# Tuning a minibinder against an M23 family metallopeptidase

The target, an M23 family metallopeptidase or one domain of it: MSAGGLGAFGPAAPDPASTRWSWPLSPKPDVLRIFDPPDKPWLSGHRGVDVGPASDGGKVTAPSDGMVTFAGVVVDRPVLTLDHGDGLKSSFEPVTSELKAGDVVRKGQVIGIVEPGHCGLSPCLHWGVRRGGDYLNPLSFVADLRPSILLPLS

The starting binder, 89 residues long: GLKTTIKALKEIYELMKKKGVDEDFIKEFAKQAEELVEKLKKIEGSISEEEINREAEDAFRYFGIWILDEYPELEPEMNEIFKEWMRNR

Here is the predicted structure of the unmutated complex.
């Protein structure tokens, strides 16, 4: 009988605007190469998105609160990684940073600088998001998921 | 190529053992590395050595982020392994 008896009115869903991540470049960048994950994380694919241009001196900002887990070189590129909690991590390349593992960052804080070398002559940022061993589409974290006012509920 | 890629993967494995990395983490790396090698062996006759090297490099970028995010102290020695691979690939 009634929805109240089923617990159907549990905690309200989080406000999408309050849980939405920020773009790691400002102003809002173009998506230059889309997410194209491989079947297994170690196989060929695109484990994040490429966004650009890297304006404002190449400043990269944290898309959400986090803690730096690595800042250094991987293979031949500078890489910065953040642990956002809840099993979510971001990686940013080619990004140099003065931050070190253990440093806490807030959403919107400048965390590093995009270096040239990823998108040819125009600097761009590769941004990856992981949960555990799985890469996720970073765009789903910055997307506005609210219904459009031009498409009202029927 | 495939031979130099296998050599680099073995060196990463031995580095982690030497540095006392968690045994379950090492086992997972070994599993993934073996799967990569099996993939590359199957396609070796079908693609160029340059394509094999691109596949391996993509994998090394993944392994590097994954391992160094957990064990950042390995950065200097892992990057020497990657540099040697790049020189000899």
């Amino acid at each position: 009988m009634s929805a109240g008896g089923l617990g159907a009115f549990g905690p309200a869903a989080p406000d999408p605007a309050s849980t939405r991540w920020s773009w790691p470049l400002s102003p809002k960048p173009d998506v230059l190469r889309i997410f194209d994950p491989p079947d297994k994380p170690w196989l060929s694919g695109h484990r994040g998105v490429d966004v650009g241009p890297a304006s404002d001196g190449g400043k990269v900002t944290a898309p959400s609160d986090g803690m730096v887990t690595f800042a250094g070189v991987v293979v031949d590129r500078p890489v910065l990684t953040l642990d956002h909690g809840d099993g979510l991590k971001s990686s940013f390349e080619p990004v140099t940073s003065e931050l070190k593992a253990g440093d806490v960052v807030r959403k919107g804080q400048v965390i590093g600088i995009v270096e040239p070398g990823h998108c040819g002559l125009s600097p761009c940022l590769h941004w990856g998001v992981r949960r555990g061993g799985d890469y996720l589409n970073p765009l789903s974290f910055v997307a506005d998921l609210r219904p459009s006012i031009l498409l009202p509920l029927s | 190529g495939l031979k130099t890629t296998i050599k680099a993967l073995k060196e990463i494995y031995e580095l982690m053992k030497k540095k006392g990395v968690d045994e379950d983490f090492i086992k997972e790396f070994a599993k993934q590395a073996e799967e990569l090698v099996e993939k590359l062996k199957k396609i070796e006759g079908s693609i160029s050595e340059e394509e094999i090297n691109r596949e391996a490099e993509d994998a090394f970028r993944y392994f590097g982020i994954w391992i160094l995010d957990e064990y950042p102290e390995l950065e200097p020695e892992m990057n020497e392994i990657f540099k040697e691979w790049m020189r000899n690939r």

The target offered a strand surface with hydrophobic F70, V73, V74 and V79, beside the loop residue V75 and the charged D76, R77, K89, E93 and R130. Another loop presented P41, W42, L43, S44 and R47. The binder's second, third and fourth helices faced this site.

Every structure and binding outcome here was computed, not measured. Each step edited the current lead, meaning the best binder so far, and only improvements were carried forward.

## Step 1: D24N/I26V/L36F

On helix 2, D24 and I26 had no lasting target contact, while L36 grazed target W42. One would expect this variant to bind about as tightly as the starting design, which remained the current lead. F36 rested against W42, but the fuller contact brought no evident gain.

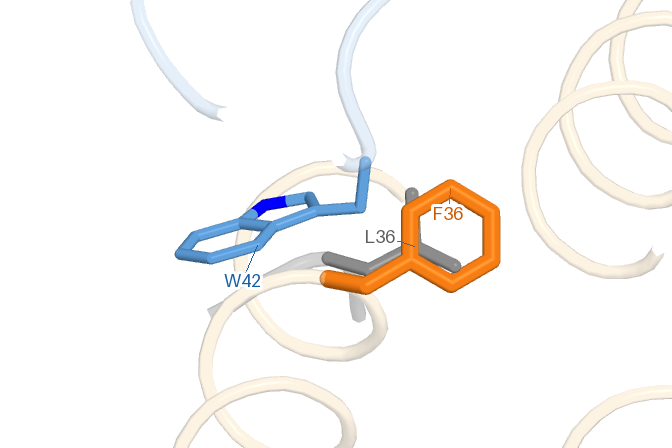
L36F beside target W42, with the old side chain in gray, the new one in orange and the target in blue. Here and below, any dashes link polar atoms that lie close in one sampled model; the text goes by what most predictions agree on, which may be fewer bonds.

## Step 2: R61W/I65R/E70N

On helix 3, R61 lay against target V75 and R77 and paired with D76. I65 touched target V74 and V79, and E70 paired with target K89. The variant's predicted grip was far looser than before. R65 reached target E93 but left the valines, and the D76 and K89 pairings vanished, probably outweighing the new salt bridge.

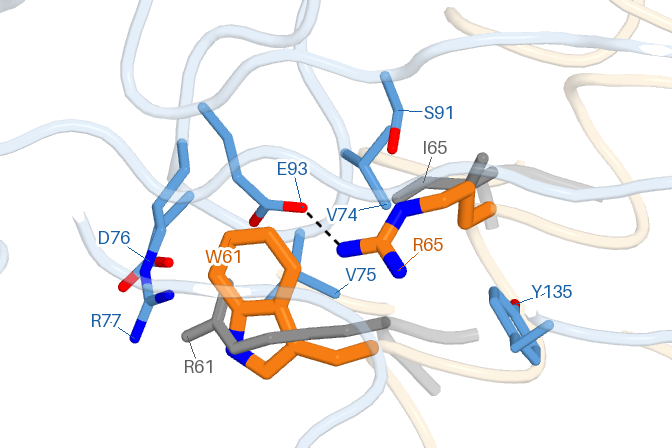
R61W and I65R near target V74, V75, D76, R77 and E93.

## Step 3: F60L/R61D/M86S

F60 brushed target V74 and V75, R61 paired with target D76, and M86, on helix 4, touched V75 and D76. With these edits, the modelled complex was weaker. D61 paired with target R77 but approached the like-charged E93, while S86 lost contact. Repulsion and lost packing may both have contributed.

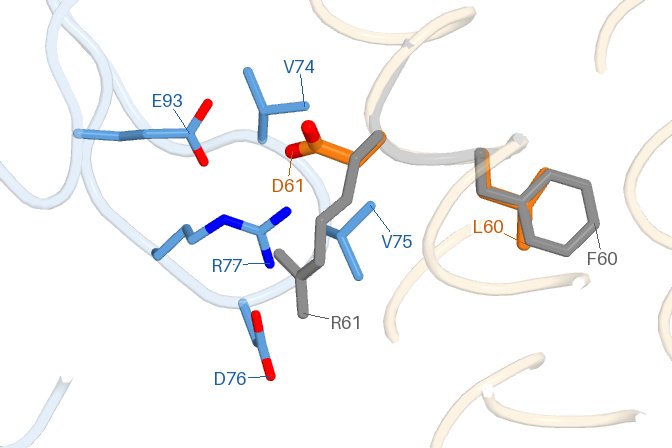
R61D and F60L near target V74, V75, R77 and E93.

## Step 4: E55K/R61M/D69S

Along helix 3, E55 hydrogen-bonded to target S44, and R61 paired with target D76 while sitting near positive R77. D69 bonded to target T69, T81, K89 and R130. Versus the current lead, this variant was predicted to bind better, and all three edits were kept.

M61 lay across target V74, V75 and R77, and binder E57 gained a salt bridge to R77. S69 still met T81 and R130, while K55 only skimmed S44. Neutral methionine plausibly eased repulsion and suited the valines, though its effect was not isolated.

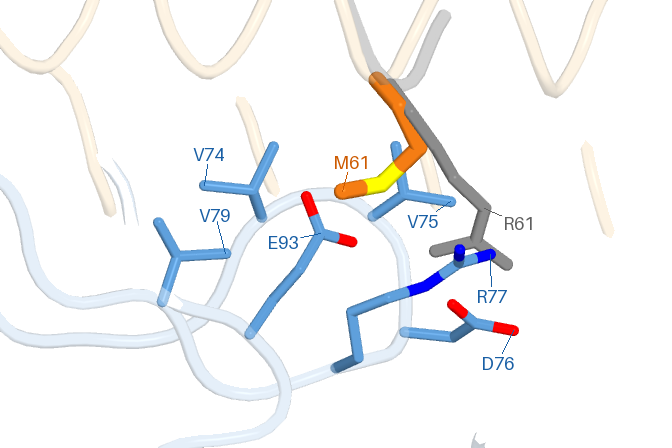
R61M among target V74, V75, D76 and R77.

## Step 5: Q32F/A59F/I65F

Q32 on helix 2 and A59 on helix 3 touched target W42, while I65 covered target V74 and V79. The prediction was a large setback. F32 and F59 reached target P41, F65 traded V74 for target T81 and S91, and binder Y62 and F63 lost W42. The added rings may have crowded the fit.

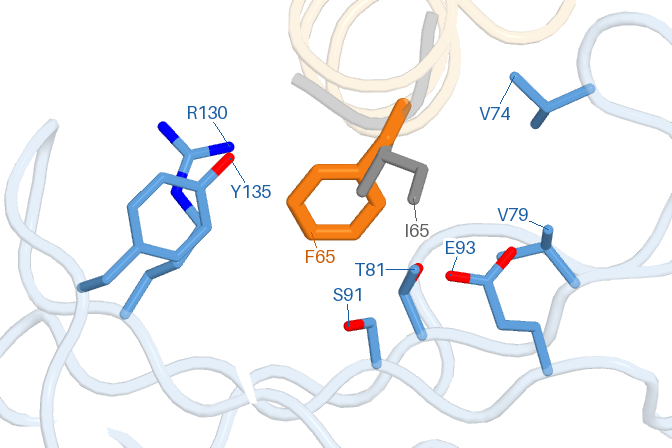
I65F near target V74, V79, T81 and S91.

## Step 6: L36I/A59R/Y62W

All three original residues touched target W42, and Y62 also met target P41, R47 and Y135. In predicted binding, the variant was inferior to the current lead. None of the replacements held W42, and R59 sat near positive R47, suggesting repulsion on top of lost packing.

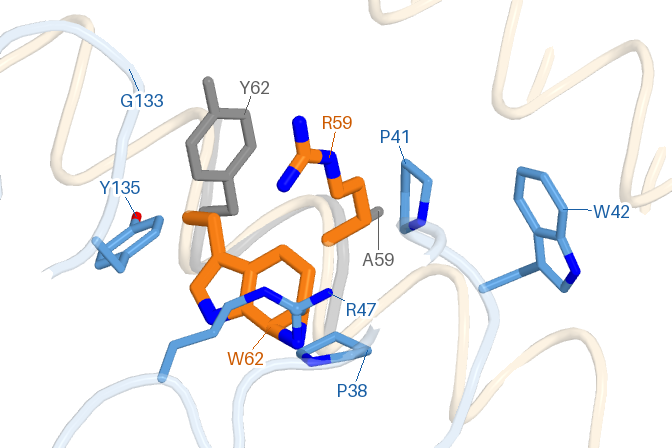
Y62W and A59R near target P41, W42, R47 and Y135.

## Step 7: L36F/I65K/P72V

L36 touched target W42, I65 target V74 and V79, and P72, on helix 4, target A101. One would expect this variant to bind more weakly than the current lead. K65 kept the valines and paired with target E93, and V72 added target F70. However, binder A59, Y62 and F63 lost W42, which may have cost more.

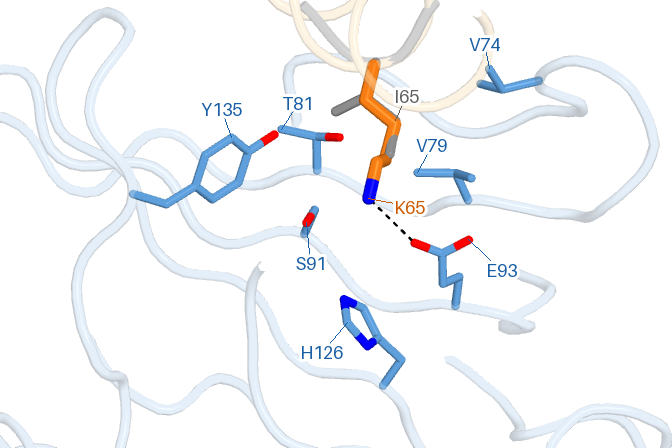
I65K near target V74, V79 and E93.

## Step 8: K39F/D58S/G64Y

K39, on helix 2, rested on target W42 and L43. On helix 3, D58 skimmed target S44 and R47, and G64 grazed target V74. The modelled grip became much looser. S58 hydrogen-bonded to R47 and Y64 met target V74 and V75, but binder I65 lost target V79 and binder E57 lost its salt bridge. A ring replacing glycine may have displaced its neighbours.

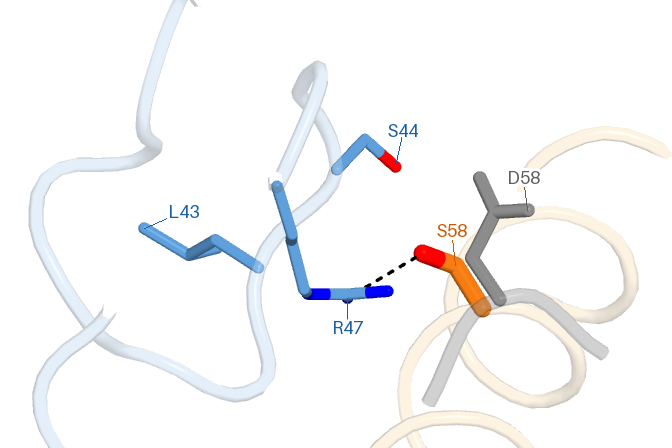
D58S beside target L43, S44 and R47.

## Step 9: D58V/A59G/F63L

D58 lightly touched target S44 and R47, while A59 and F63 leaned on target W42. With these edits, the computed complex was weaker. G59, L63 and binder Q32 all lacked contact with W42, so the smaller residues probably left it less well enclosed. Glycine can also destabilize a helix.

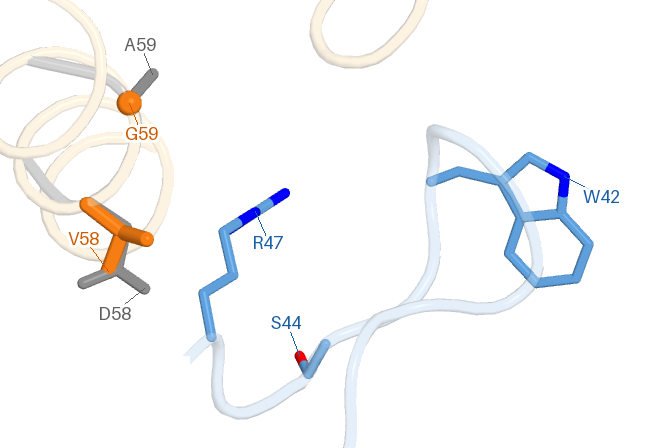
D58V and A59G near target W42, S44 and R47.

## Step 10: E35I/Y62N/I65L

E35 touched target W42, Y62 spanned target P41, W42, R47 and Y135, and I65 covered target V74 and V79. Versus the current lead, predicted binding was far worse. I35 kept W42. N62 hydrogen-bonded to Y135 but gave up P41 and W42, and L65 lost V74. A small amide seems a poor substitute for the broad ring.

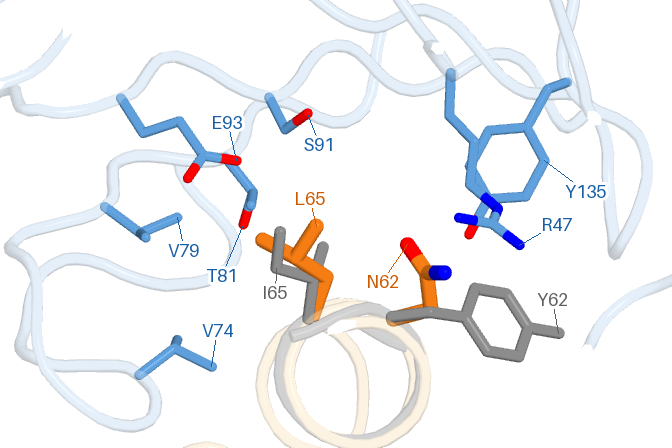
I65L and Y62N near target R47, V74, V79 and Y135.

## Step 11: Q32E/I65L/F82D

Q32 met target W42, I65 target V74 and V79, and F82, on helix 4, target V75. The computed result was a major setback. E32 kept W42, but L65 again lost V74. D82 hydrogen-bonded to the V75 backbone, yet placing a charge against that hydrophobic residue was probably costly.

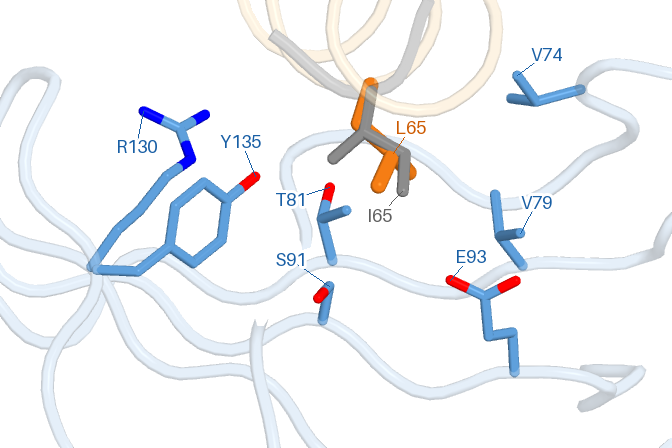
I65L near target V74, V79 and T81.

## Step 12: K39R/E57L/I65F

K39 touched target W42 and L43, E57 paired with target R77 near D76, and I65 sat on target V74 and V79. For binding, the variant was predicted to be far inferior to the current lead. R39 kept its partners, L57 exchanged the salt bridge for target V75, and F65 again left V74. The repeat suggests that shape matters at position 65, beyond hydrophobicity.

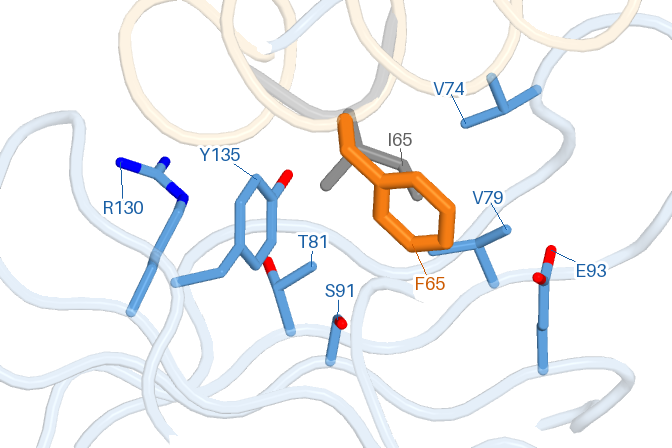
I65F near target V74, V79, S91 and E93.

## Step 13: Q32N/A59R/L68F

Q32 and A59 lay against target W42, and L68, on helix 3, against target F70. One would expect much weaker binding than with the current lead. F68 added target V74, and R59 bonded to the target's P41 backbone but again approached R47. Binder Y62 and F63 lost W42, perhaps pushed aside by the long arginine.

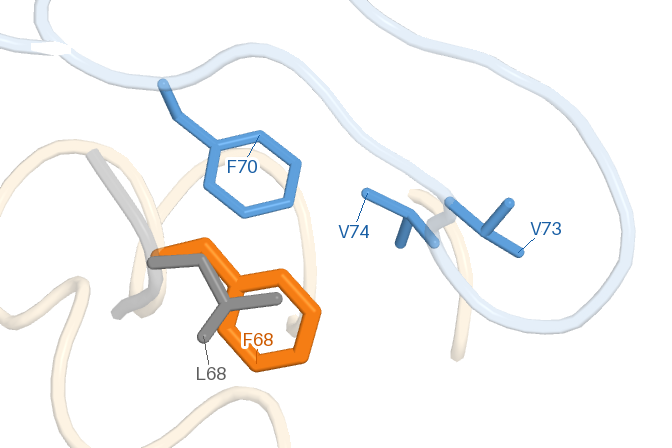
L68F beside target F70, V73 and V74.

## Step 14: K39Q/K55Y/N79A

K39 touched target W42 and L43, K55 grazed target S44, and N79, on helix 4, hydrogen-bonded to the target backbone at V73 and V75. The predicted grip was about the same, so the current lead stayed. Q39 kept only W42, Y55 settled on S44, and A79 lost contact. Either those backbone bonds mattered little or the new packing offset their loss.

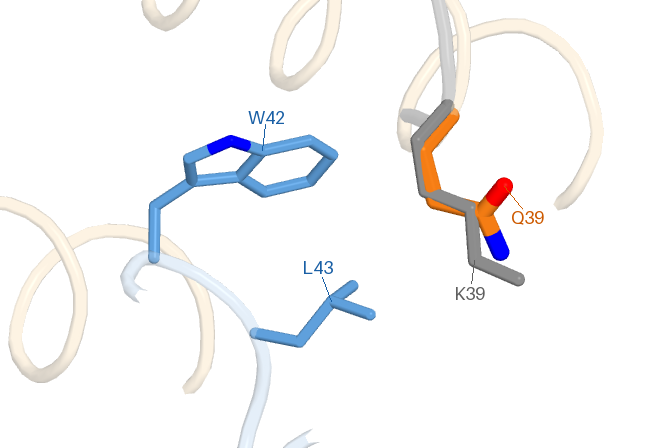
K39Q beside target W42 and L43.

## Step 15: K39Y/E57Y/M86L

K39 lay on target W42 and L43, E57 paired with target R77 close to negative D76, and M86 only brushed D76. With these edits, the modelled complex was tighter, and the variant became the current lead.

Y39 kept the same partners and L86 met target V75. Y57 rested on V75 and D76 and hydrogen-bonded to D76 and R77. Tyrosine there plausibly removed repulsion while supplying both packing and polar contacts, though the credit belongs to the set.

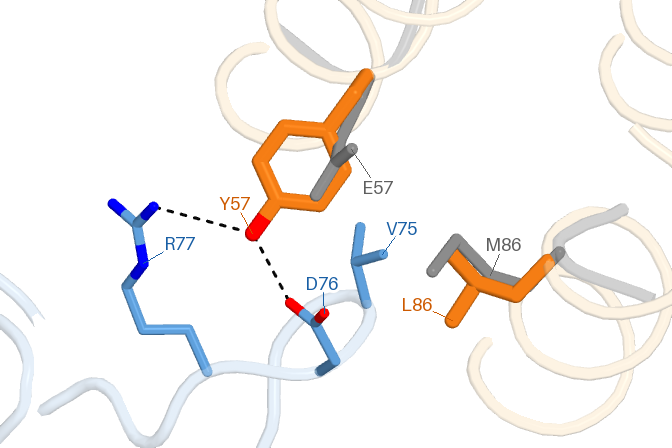
E57Y and M86L beside target V75, D76 and R77.

## Step 16: M61Y/G64F/E75F

M61 covered target V74, V75 and R77, and G64 skimmed V74. On helix 4, E75 touched target F70 and bonded to the target's V73 backbone. Versus the current lead, computed binding was far worse. Y61 bonded to target E93 but left V75, F75 lost the backbone bond, and binder Y57 lost target D76. Both Y61 and F64 touched V74, possibly overcrowding it.

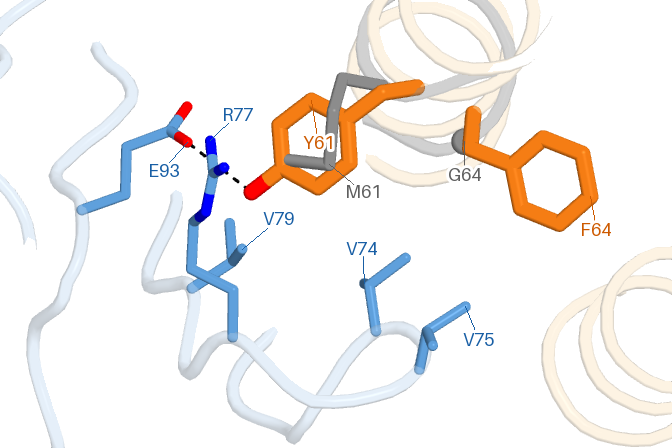
M61Y and G64F near target V74, V75, R77 and E93.

## Step 17: L36F/M61Y/N79L

L36 touched target W42, M61 covered target V74, V75 and R77, and N79 bonded to the target's V73 backbone. The prediction was a setback. Y61 added hydrogen bonding to R77, L79 touched V73 without bonding, and binder Y62 lost W42. The contacts do not single out a cause.

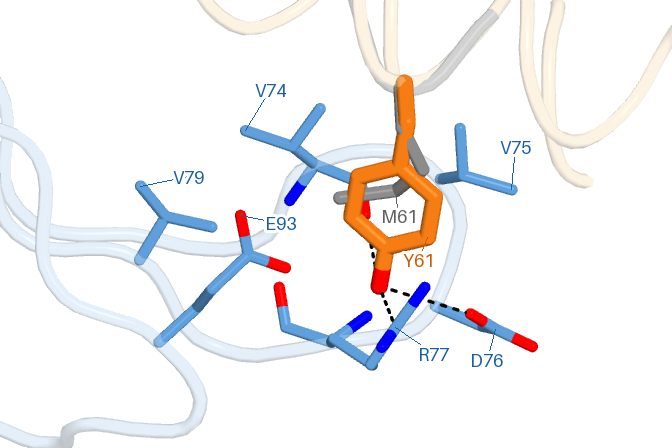
M61Y among target V74, V75, D76 and R77.

## The resulting design

The best design carried E55K/R61M/D69S and K39Y/E57Y/M86L. It was predicted to bind better than the start, with a confidently modelled interface.

Its sequence: GLKTTIKALKEIYELMKKKGVDEDFIKEFAKQAEELVEYLKKIEGSISEEEINRKAYDAFMYFGIWILSEYPELEPEMNEIFKEWLRNR

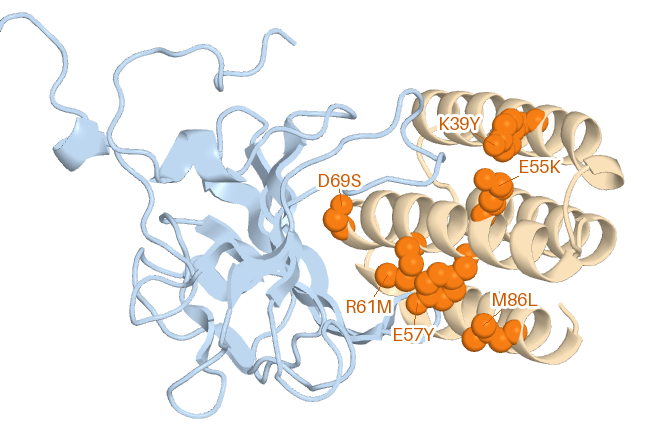
The final complex, with the target in pale blue, the binder in pale orange and side chains that differ from the start as orange spheres.

## What this target wants

Because edits came in groups, these preferences are inferences. The predictions favor enclosing target W42 with binder Q32, E35, L36 and Y39, a small alanine at 59, and aromatic Y62 and F63.

Over the target's valines, they favor isoleucine at binder position 65, flexible, neutral methionine at 61, and hydrophobic F82 and L86, with binder L68 covering target F70. Uncharged polar groups appear to suit parts of the charged rim: binder Y57 against target D76 and R77, and binder S69 against target R130.

The predictions discourage bulky residues at binder positions 59 and 64, rings at 61, and like charges near target R47, D76 or R77. Every variant that replaced binder A59, Y62 or I65 was predicted to bind worse, even when it gained a salt bridge or hydrogen bond.